Changing a nanobody's interface with ribosomal RNA small subunit methyltransferase G

The target was ribosomal RNA small subunit methyltransferase G from Leptospira borgpetersenii serovar Hardjo-bovis, and the binder was a 120-residue nanobody.

Target sequence: MQDPEKFSIESIKERLKERFPKEMDEIIYFFDLELICKFTLFLKEKNEVGGFFSKRDSMEILDRHVLESIYHVYRITKKIGSWKGIQLGDAGTGPGIPGFFFRCLKAYPVVVLIDSQKRKLSHTESFVRSNRITDLKFQFIRTEESKLSLNYVVSRGFIPYPYSVEAVSNLIKIGGTYVPFLGKHDIDVKLEEKVLSYSGFRLESSEDLSSLEFLGMRHIKFLKKISSPRHGYPRTWKDISKESKSGNGKDRID

Starting nanobody: QVQLVESGGGLVQAGGSLRLSCAASGFTSFVSVDAWFRRAPGKEREFVAYIRSLDGSTEYTDSVKGRFTISRDHAKNTVSLQMNSLRPEDTAVYYCAKTVLRGGRSELYWGQGTRVTVSA

A model of the two together, with the target as the first chain:
Amino acid sequence: MQDPEKFSIESIKERLKERFPKEMDEIIYFFDLELICKFTLFLKEKNEVGGFFSKRDSMEILDRHVLESIYHVYRITKKIGSWKGIQLGDAGTGPGIPGFFFRCLKAYPVVVLIDSQKRKLSHTESFVRSNRITDLKFQFIRTEESKLSLNYVVSRGFIPYPYSVEAVSNLIKIGGTYVPFLGKHDIDVKLEEKVLSYSGFRLESSEDLSSLEFLGMRHIKFLKKISSPRHGYPRTWKDISKESKSGNGKDRID
Amino acid sequence: QVQLVESGGGLVQAGGSLRLSCAASGFTSFVSVDAWFRRAPGKEREFVAYIRSLDGSTEYTDSVKGRFTISRDHAKNTVSLQMNSLRPEDTAVYYCAKTVLRGGRSELYWGQGTRVTVSA
């Protein structure tokens, strides 16, 4: 176990080598490791005094919140090639995870962190101001109520998939993409098709993130918005939550 | 306008050598990280090597260590990749990349690519 009082950029590099030895040099090329280090220290501090994470997650902040997020961002970046001119939203961001890690790219999008719960995200806003970090925006509202129109939206630990697609649908411009961070492949395909259809989305691709197996199964989907939602959609989270509770355990997606 | 142009690709037999070059124009930055990536048929573009302008430090992907050398010509504003002991698995389109720090922001630029084919 590393000495927690001496966390540094070298701590990040060592863990990258242990977990992503084949990808480490490419990740280092794409990311601002100094900014990652500063944010990791912020997360550790706030968890100690304010309980940002569950007990299990507290013991694994570097792996479960930082490295996992870096790897997701890295894989998405490789797929799209360039963030130039792109606005990206993080729906249900909490303390800014994973959205802040897009801002940690050397060549980053404009990032909007979106969460109606102010406790964690307000601390992140203060951190961003104190460190004079630019091109990072905040919305303290429910995702389905946002009036933004974005090129990309990501989410982790948000509304259960596939219903998260409905919840973000108006946030994304036609031709834009939703990339939910997902766990196990246990989604009812018929339900998925139904929700994508009424929300105006098409599944373009899916990618298993096998390098993250030390945390359990992880995958991402690239969901393209091809039309406006059908009349009457999106519904409120209350209505979505009622329907999701009739399902077969979808709330257990990582 | 900012532009990166690769050259030096071609057909070569296994065991041979090639030197790739990347000419940069329209850049005014003092600090950059210059890199080579490659895309083999049916595969994702992958990292090959980089060199930092600030201190000249380099990193290489494992499969090319000892065979490839990245270098920078400050006067000509070019970055080169000397590829020795070429193998069929080095067959790919090679892209140069440049990450530039400008006004507190980083920008990433890509070249169009140059094809390298290594025959048995």
């Amino acid at each position: 176990m590393q000495d927690p009082e001496k966390f540094s950029i070298e701590s990040i590099k060592e863990r990258l080598k242990e977990r992503f030895p084949k990808e480490m040099d490419e990740i280092i090329y794409f990311f601002d490791l100094e900014l990652i280090c500063k944010f990791t220290l912020f997360l550790k501090e706030k968890n100690e005094v304010g309980g940002f994470f569950s007990k299990r997650d507290s013991m694994e902040i570097l792996d479960r919140h930082v490295l996992e997020s870096i790897y997701h961002v890295y894989r998405i970046t490789k797929k799209i090639g360039s963030w130039k001119g792109i606005q990206l939203g993080d729906a249900g961001t909490g303390p800014g995870i994973p959205g802040f890690f897009f801002r940690c790219l050397k060549a980053y999008p404009v990032v909007v962190l979106i969460d109606s719960q102010k406790r964690k995200l307000s601390h992140t806003e203060s951190f961003v101001r104190s460190n004079r970090i630019t091109d990072l925006k905040f919305q303290f509202i429910r995702t389905e109520e946002s009036k933004l129109s974005l090129n990309y939206v990501v989410s982790r630990g948000f509304i259960p998939y596939p219903y998260s697609v409905e919840a973000v649908s108006n946030l994304i411009k036609i031709g834009g993409t939703y990339v939910p961070f997902l766990g196990k492949h246990d989604i009812d395909v018929k339900l998925e098709e139904k929700v994508l259809s009424y929300s105006g989305f098409r599944l373009e691709s899916s990618e298993d993130l096998s390098s993250l197996e030390f945390l359990g199964m992880r995958h991402i989907k690239f969901l393209k918005k091809i039309s406006s939602p059908r009349h009457g959609y999106p519904r409120t989270w209350k209505d979505i939550s009622k329907e999701s509770k009739s399902g077969n355990g979808k709330d257990r997606i990582d | 306008q900012v532009q990166l142009v690769e050259s030096g690709g071609g057909l070569v037999q296994a065991g041979g050598s090639l030197r790739l070059s990347c000419a940069a124009s329209g850049f005014t930055s003092f600090v950059s990280v210059d890199a080579w990536f490659r895309r083999a048929p049916g595969k994702e573009r992958e990292f090959v090597a980089y060199i930092r302008s600030l201190d000249g430090s380099t990193e290489y992907t494992d499969s090319v260590k000892g065979r490839f050398t990245i270098s920078r010509d400050h006067a000509k504003n070019t970055v080169s990749l000397q590829m020795n002991s070429l193998r069929p698995e080095d067959t790919a389109v090679y892209y140069c990349a440049k990450t530039v720090l400008r006004g507190g922001r980083s920008e990433l630029y890509w070249g169009q690519g140059t094809r390298v084919t290594v025959s048995a």

The site included a helix carrying target Asp25, Glu26, Tyr29 and Phe30, another carrying Arg75 and Lys78, and loops bearing Lys106, Tyr108 and Asp135. The nanobody met it with all three CDRs and part of its framework. Numbering is sequential along each chain and follows no antibody scheme. All structures and binding effects here were computed, and none was tested experimentally.

1. The first change was S106E in CDR3, and predicted binding went sharply downward. Binder Ser106 had rested against target Lys106, so a glutamate might look like a natural salt-bridge partner. Yet the variant had no reliable pose, and the old contact doesn't explain why. Serine stayed.

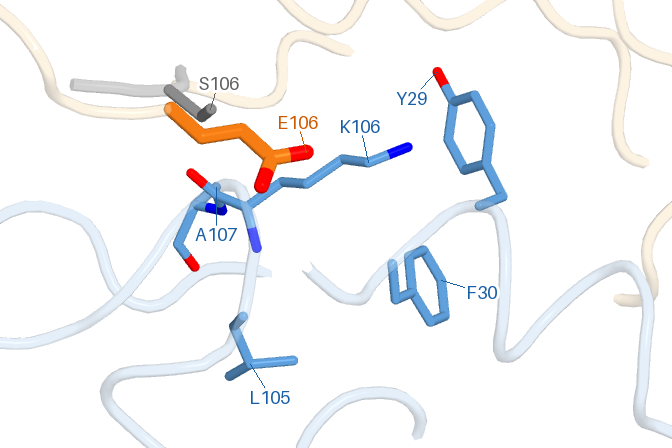
S106E overlaid on the earlier pose, with the old side chain gray, the new one orange and target residues, including Lys106 and Ala107, blue. Each close-up shows one of several predicted models, with close polar atoms joined by dashes; a bond that most other predictions lack is treated as absent in the text.

2. R52F in CDR2 left predicted affinity far below that of the starting design. Binder Arg52 had made no consistent target contact, but with phenylalanine there the nanobody could not be placed with confidence. The contacts offer no explanation, and the change was dropped.

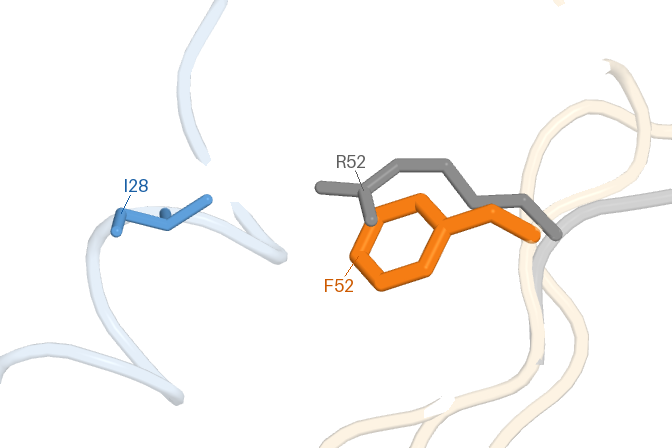
R52F overlaid on the earlier pose, near target Ile28.

3. For the S106R variant, the interface was predicted to bind about the same. Binder Arg106 still lay against target Lys106 and added a salt bridge to target Asp32. Binder Arg105 and Trp110 gained hydrogen bonds to the target backbone, while binder Thr99 lost its backbone hydrogen bond to target Tyr29. Gains and losses may have cancelled, and the change was not kept.

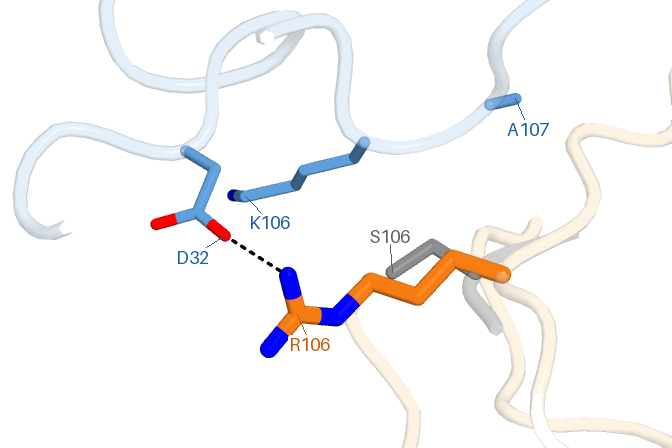
S106R with target Asp32, Lys106 and Ala107.

4. With V33R in CDR1, the nanobody was predicted to grip the target far worse. Binder Val33 had sat against target Tyr29 and made a backbone hydrogen bond to it. The variant found no convincing pose, perhaps because a long, charged side chain fitted poorly beside that ring. Valine remained.

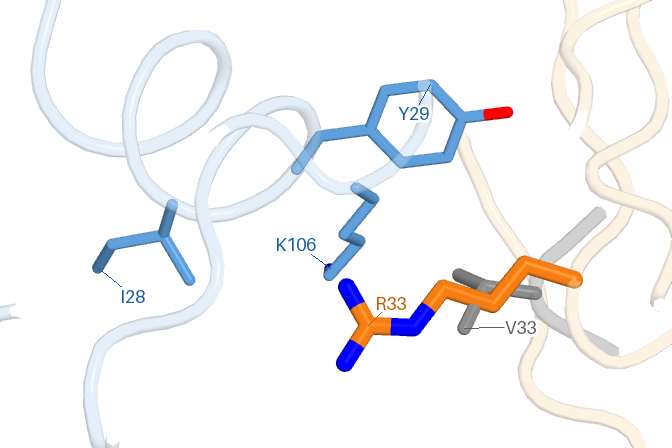
V33R with target Ile28, Tyr29 and Lys106.

5. A97I, R105H and S106D together sent predicted binding steeply down. Binder Ala97 had only grazed target Tyr29, binder Arg105 had engaged target Tyr108 and Asp135, and binder Ser106 had touched target Lys106. No dependable pose emerged, and the set was discarded without showing which change was responsible.

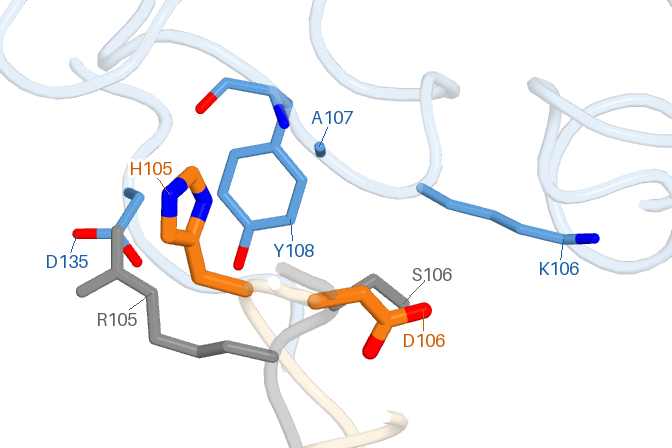
R105H and S106D with target Lys106, Tyr108 and Asp135.

6. After R105N, S106T and L108G, computed affinity was greatly diminished, and the starting design stood. These CDR3 positions had touched target Tyr108, Lys106 and the Tyr29/Phe30 pair, respectively. Glycine removes a hydrophobic side chain and loosens the backbone, which could have contributed, but the pose was uncertain and the changes were not separated.

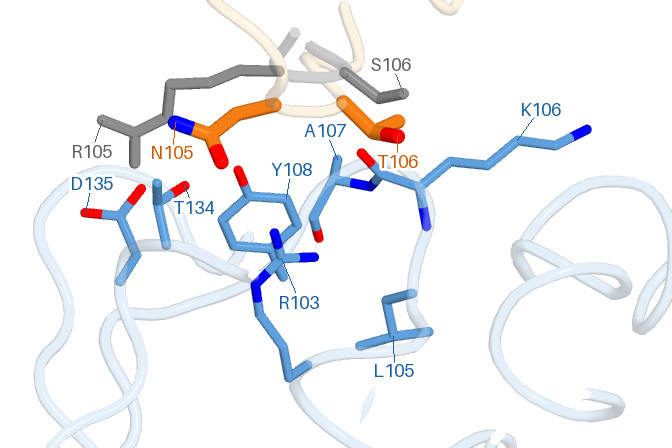
R105N and S106T overlaid on the earlier pose, near target Lys106, Tyr108 and Asp135.

7. The T99Y variant was modelled as binding far worse and was set aside. Binder Thr99 in CDR3 had hydrogen-bonded to target Tyr29 and leaned on target Lys106. A tyrosine ring may have been too bulky for that space, though there was no trustworthy pose to confirm it.

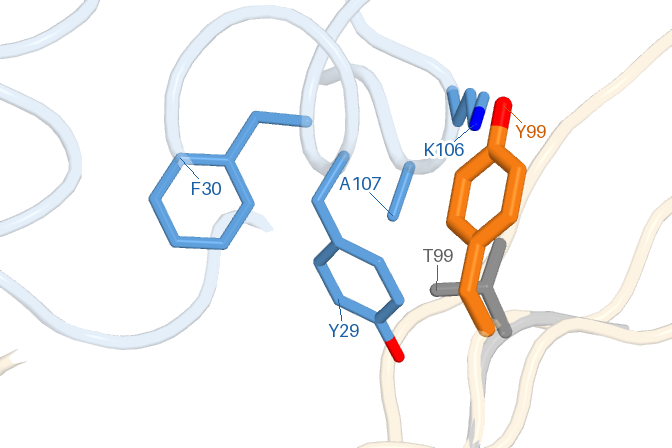
T99Y overlaid on the earlier pose, near target Tyr29, Phe30 and Lys106.

8. With L108D, the predicted grip was much weaker and the pose unresolved. Binder Leu108 had covered target Tyr29 and Phe30. Burying a carboxylate against aromatic rings means stripping away its water with little in return, a likely reason for the loss. Leucine was retained.

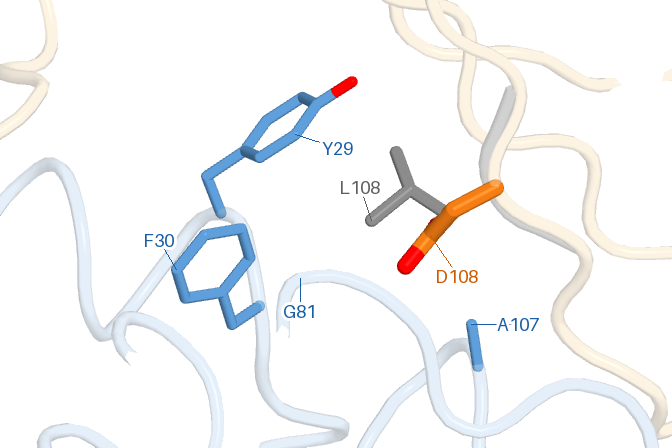
L108D overlaid on the earlier pose, near target Tyr29 and Phe30.

9. This round combined Y50R, R52K and S106R, and predicted binding fell a long way, leaving no credible pose. S106R alone had been neutral, so suspicion fell on the CDR2 changes, especially the loss of binder Tyr50's ring against target Tyr29. That was not tested separately, and none of the changes was kept.

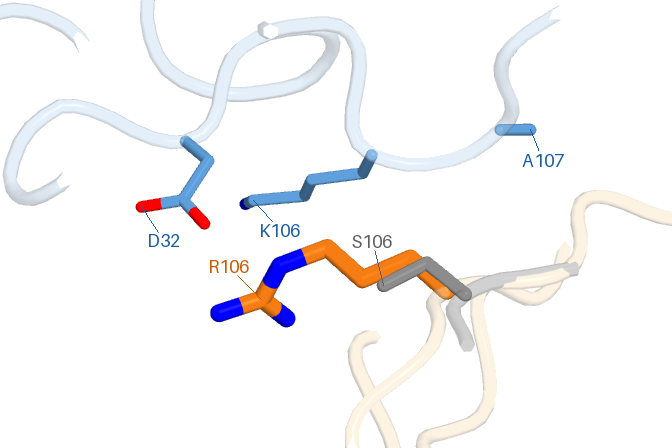
S106R overlaid on the earlier pose, near target Asp32 and Lys106.

10. R105H alone improved predicted affinity over the starting design. Like arginine, binder His105 hydrogen-bonded to target Tyr108 and lay against it, but the salt bridge to target Asp135 was gone. A compact ring may suit that tyrosine better than a flexible, charged chain, although the contacts alone don't explain the gain. The result also suggested that round 5's loss involved its other changes. This became the best design so far.

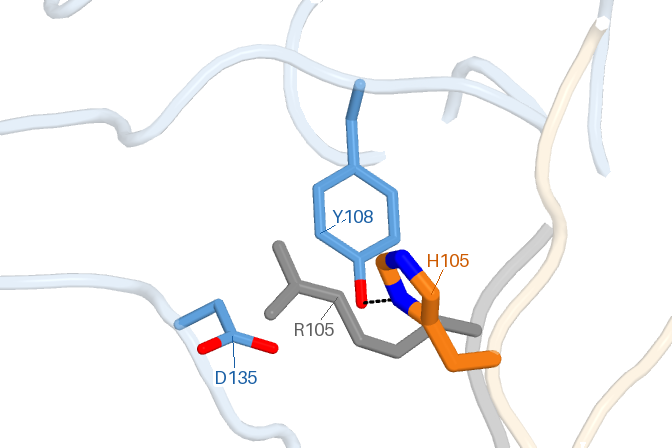
R105H with target Tyr108 and Asp135.

11. For the variant adding T99V, S106Y and L108I, modelled binding was far worse than with R105H alone. Valine removed the hydroxyl of binder Thr99 beside target Tyr29, tyrosine added bulk beside target Lys106, and isoleucine reshaped the side chain touching target Phe30. No reliable pose showed which mattered, and all were dropped.

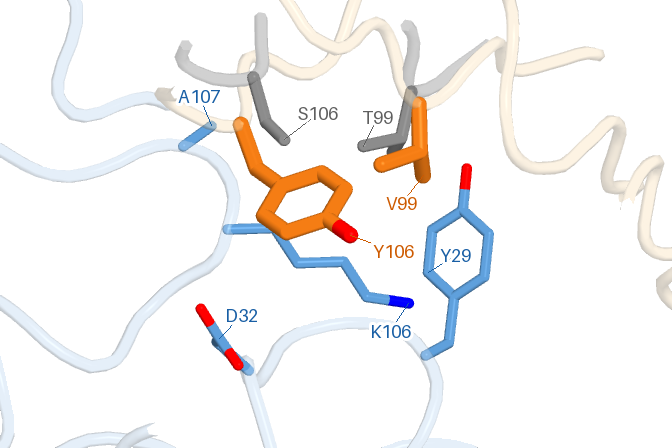
T99V and S106Y overlaid on the earlier pose, near target Tyr29, Asp32 and Lys106.

12. With T99R, H105N and S106T, the nanobody was expected to hold the target far less well, and its placement was uncertain. Arginine put a long, positive side chain near target Lys106, which binder Ser106 had also touched, while asparagine removed the ring against target Tyr108. Any of the changes could have hurt, and the R105H design stood.

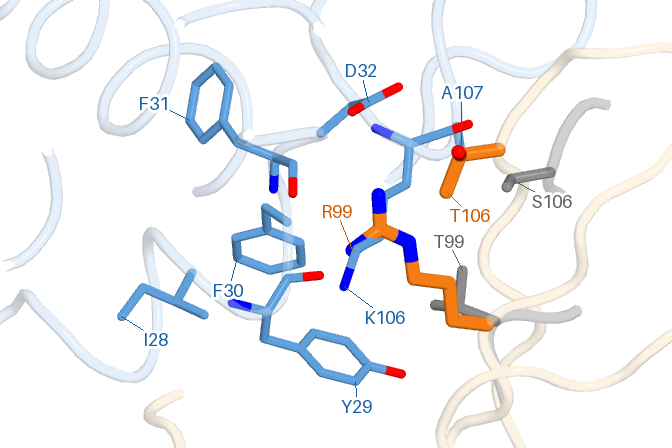
T99R and S106T overlaid on the earlier pose, near target Tyr29, Asp32 and Lys106.

13. V33I, L54F and T99I together moved predicted binding sharply upward. Binder Ile33 kept valine's contacts with target Tyr29 and also reached target Lys106. Binder Ile99 traded threonine's hydrogen bond to Tyr29 for packing against it and stayed on Lys106. Binder Gly104 gained a backbone hydrogen bond to target Tyr108, while Phe54 in CDR2, like the leucine before it, made no lasting contact. Fuller hydrophobic packing around the target's tyrosine ring and lysine stem was a plausible cause, though no change was isolated. All three joined R105H in the best design so far.

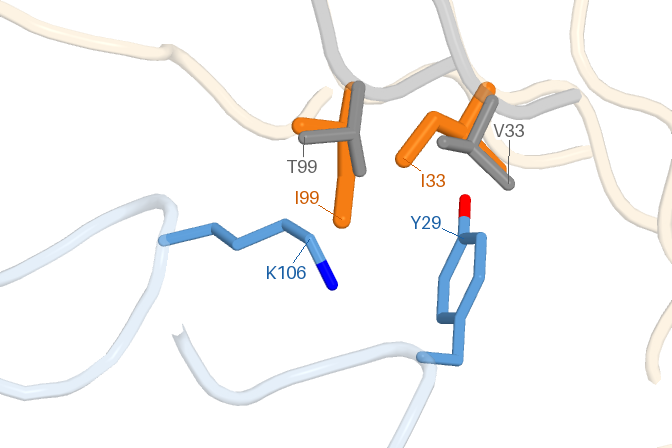
V33I and T99I with target Tyr29 and Lys106.

14. E59N in CDR2 left predicted affinity about level with the best design so far. Binder Glu59 had sat near the similarly negative target Asp25, and Asn59 hydrogen-bonded to it instead. The tidier chemistry brought no clear benefit, possibly because water already screened the repulsion, so glutamate stayed.

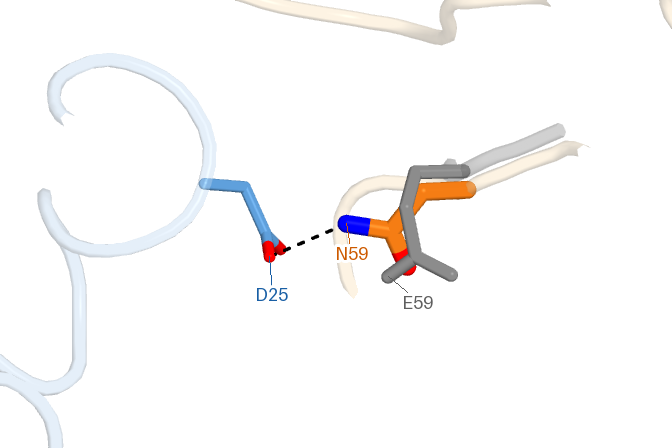
E59N with target Asp25.

15. For the I33M variant, the interface was predicted to bind much worse, with no settled pose. Binder Ile33 had fitted against target Tyr29 and Lys106. Methionine is also hydrophobic, but longer and more flexible. Together with V33R, this suggested a need for a compact, beta-branched side chain, and isoleucine was kept.

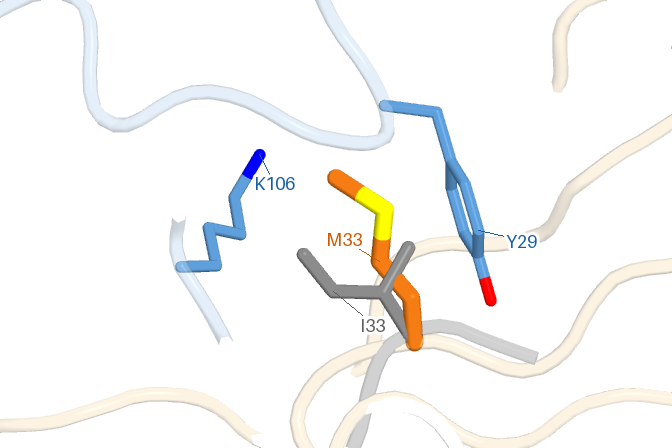
I33M overlaid on the earlier pose, near target Tyr29 and Lys106.

16. With Y50W, A97F and Y109L, the computed grip was far weaker. Binder Tyr50 had rested on target Tyr29, while binder Ala97 and Tyr109 had only brushed target Tyr29 and Lys84, respectively. The larger rings may have crowded Tyr29, but the variant gave no firm pose to check, and it was not carried forward.

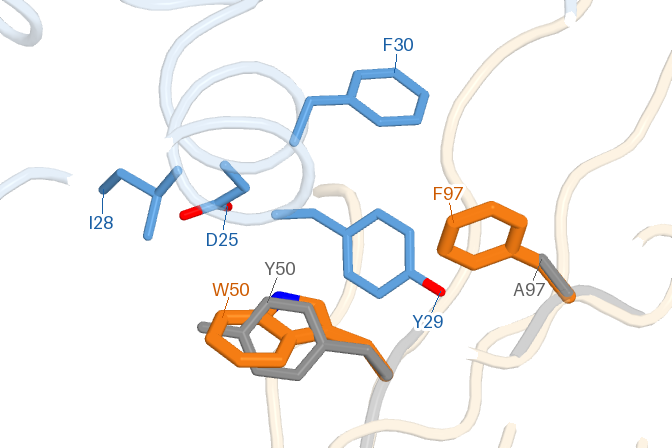
Y50W and A97F overlaid on the earlier pose, near target Asp25, Tyr29 and Phe30.

17. G104D in CDR3 moved predicted binding downward. The backbone hydrogen bond to target Tyr108 survived, so the contacts don't account for the loss. Glycine may have allowed a loop shape that aspartate adopted less easily, and it was retained.

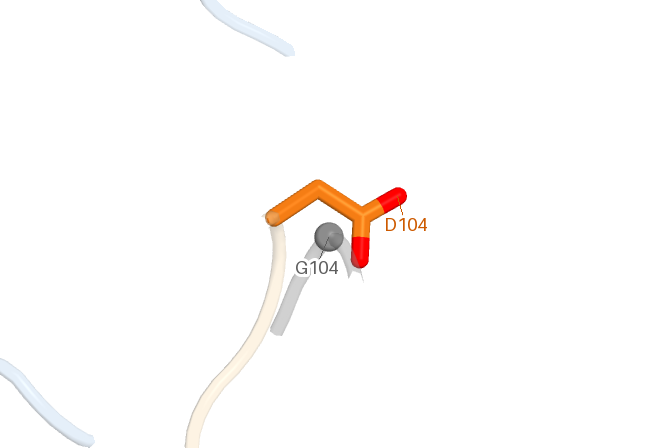
G104D, with no target residue close enough to be drawn.

The best design overall came from round 13. It carried V33I, L54F, T99I and R105H, and was predicted to bind far better than the start.

Final nanobody: QVQLVESGGGLVQAGGSLRLSCAASGFTSFVSIDAWFRRAPGKEREFVAYIRSFDGSTEYTDSVKGRFTISRDHAKNTVSLQMNSLRPEDTAVYYCAKIVLRGGHSELYWGQGTRVTVSA

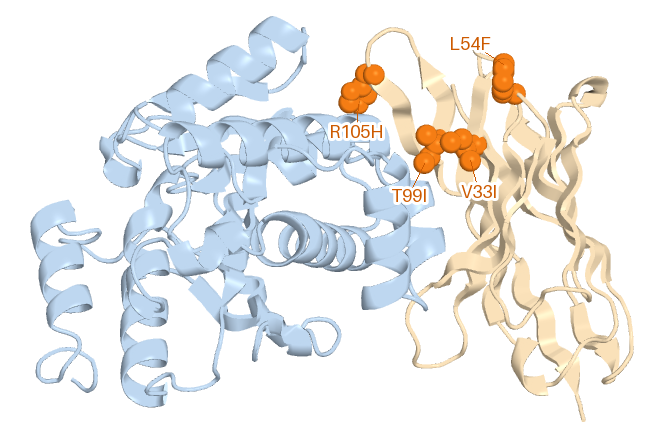
The final complex, with the target pale blue, the binder pale orange and side chains that differ from the start as orange spheres.

For this target, the predictions favor a close hydrophobic fit around its Tyr29, Phe30 and Lys106. Binder Ile33 and Ile99 supplied branched side chains there, supported by Ala35, Phe37, Tyr50, Leu108 and Trp110. Beside target Tyr108, they favor histidine at binder position 105 and glycine at 104. The framework also placed Phe47 against target Asp25 and Glu26, Glu44 in a salt bridge with target Arg75, and Arg45 in a backbone hydrogen bond with target Lys78, though these positions were never varied.

On the binder, the predictions argue against long, flexible side chains at 33, a bulky ring at 99, acidic residues at 104, 106 or 108, and phenylalanine in place of Arg52. New polar contacts with target Asp25 or Asp32 left predicted binding about the same, so the models favor attending first to side-chain shape around the target's aromatic rings.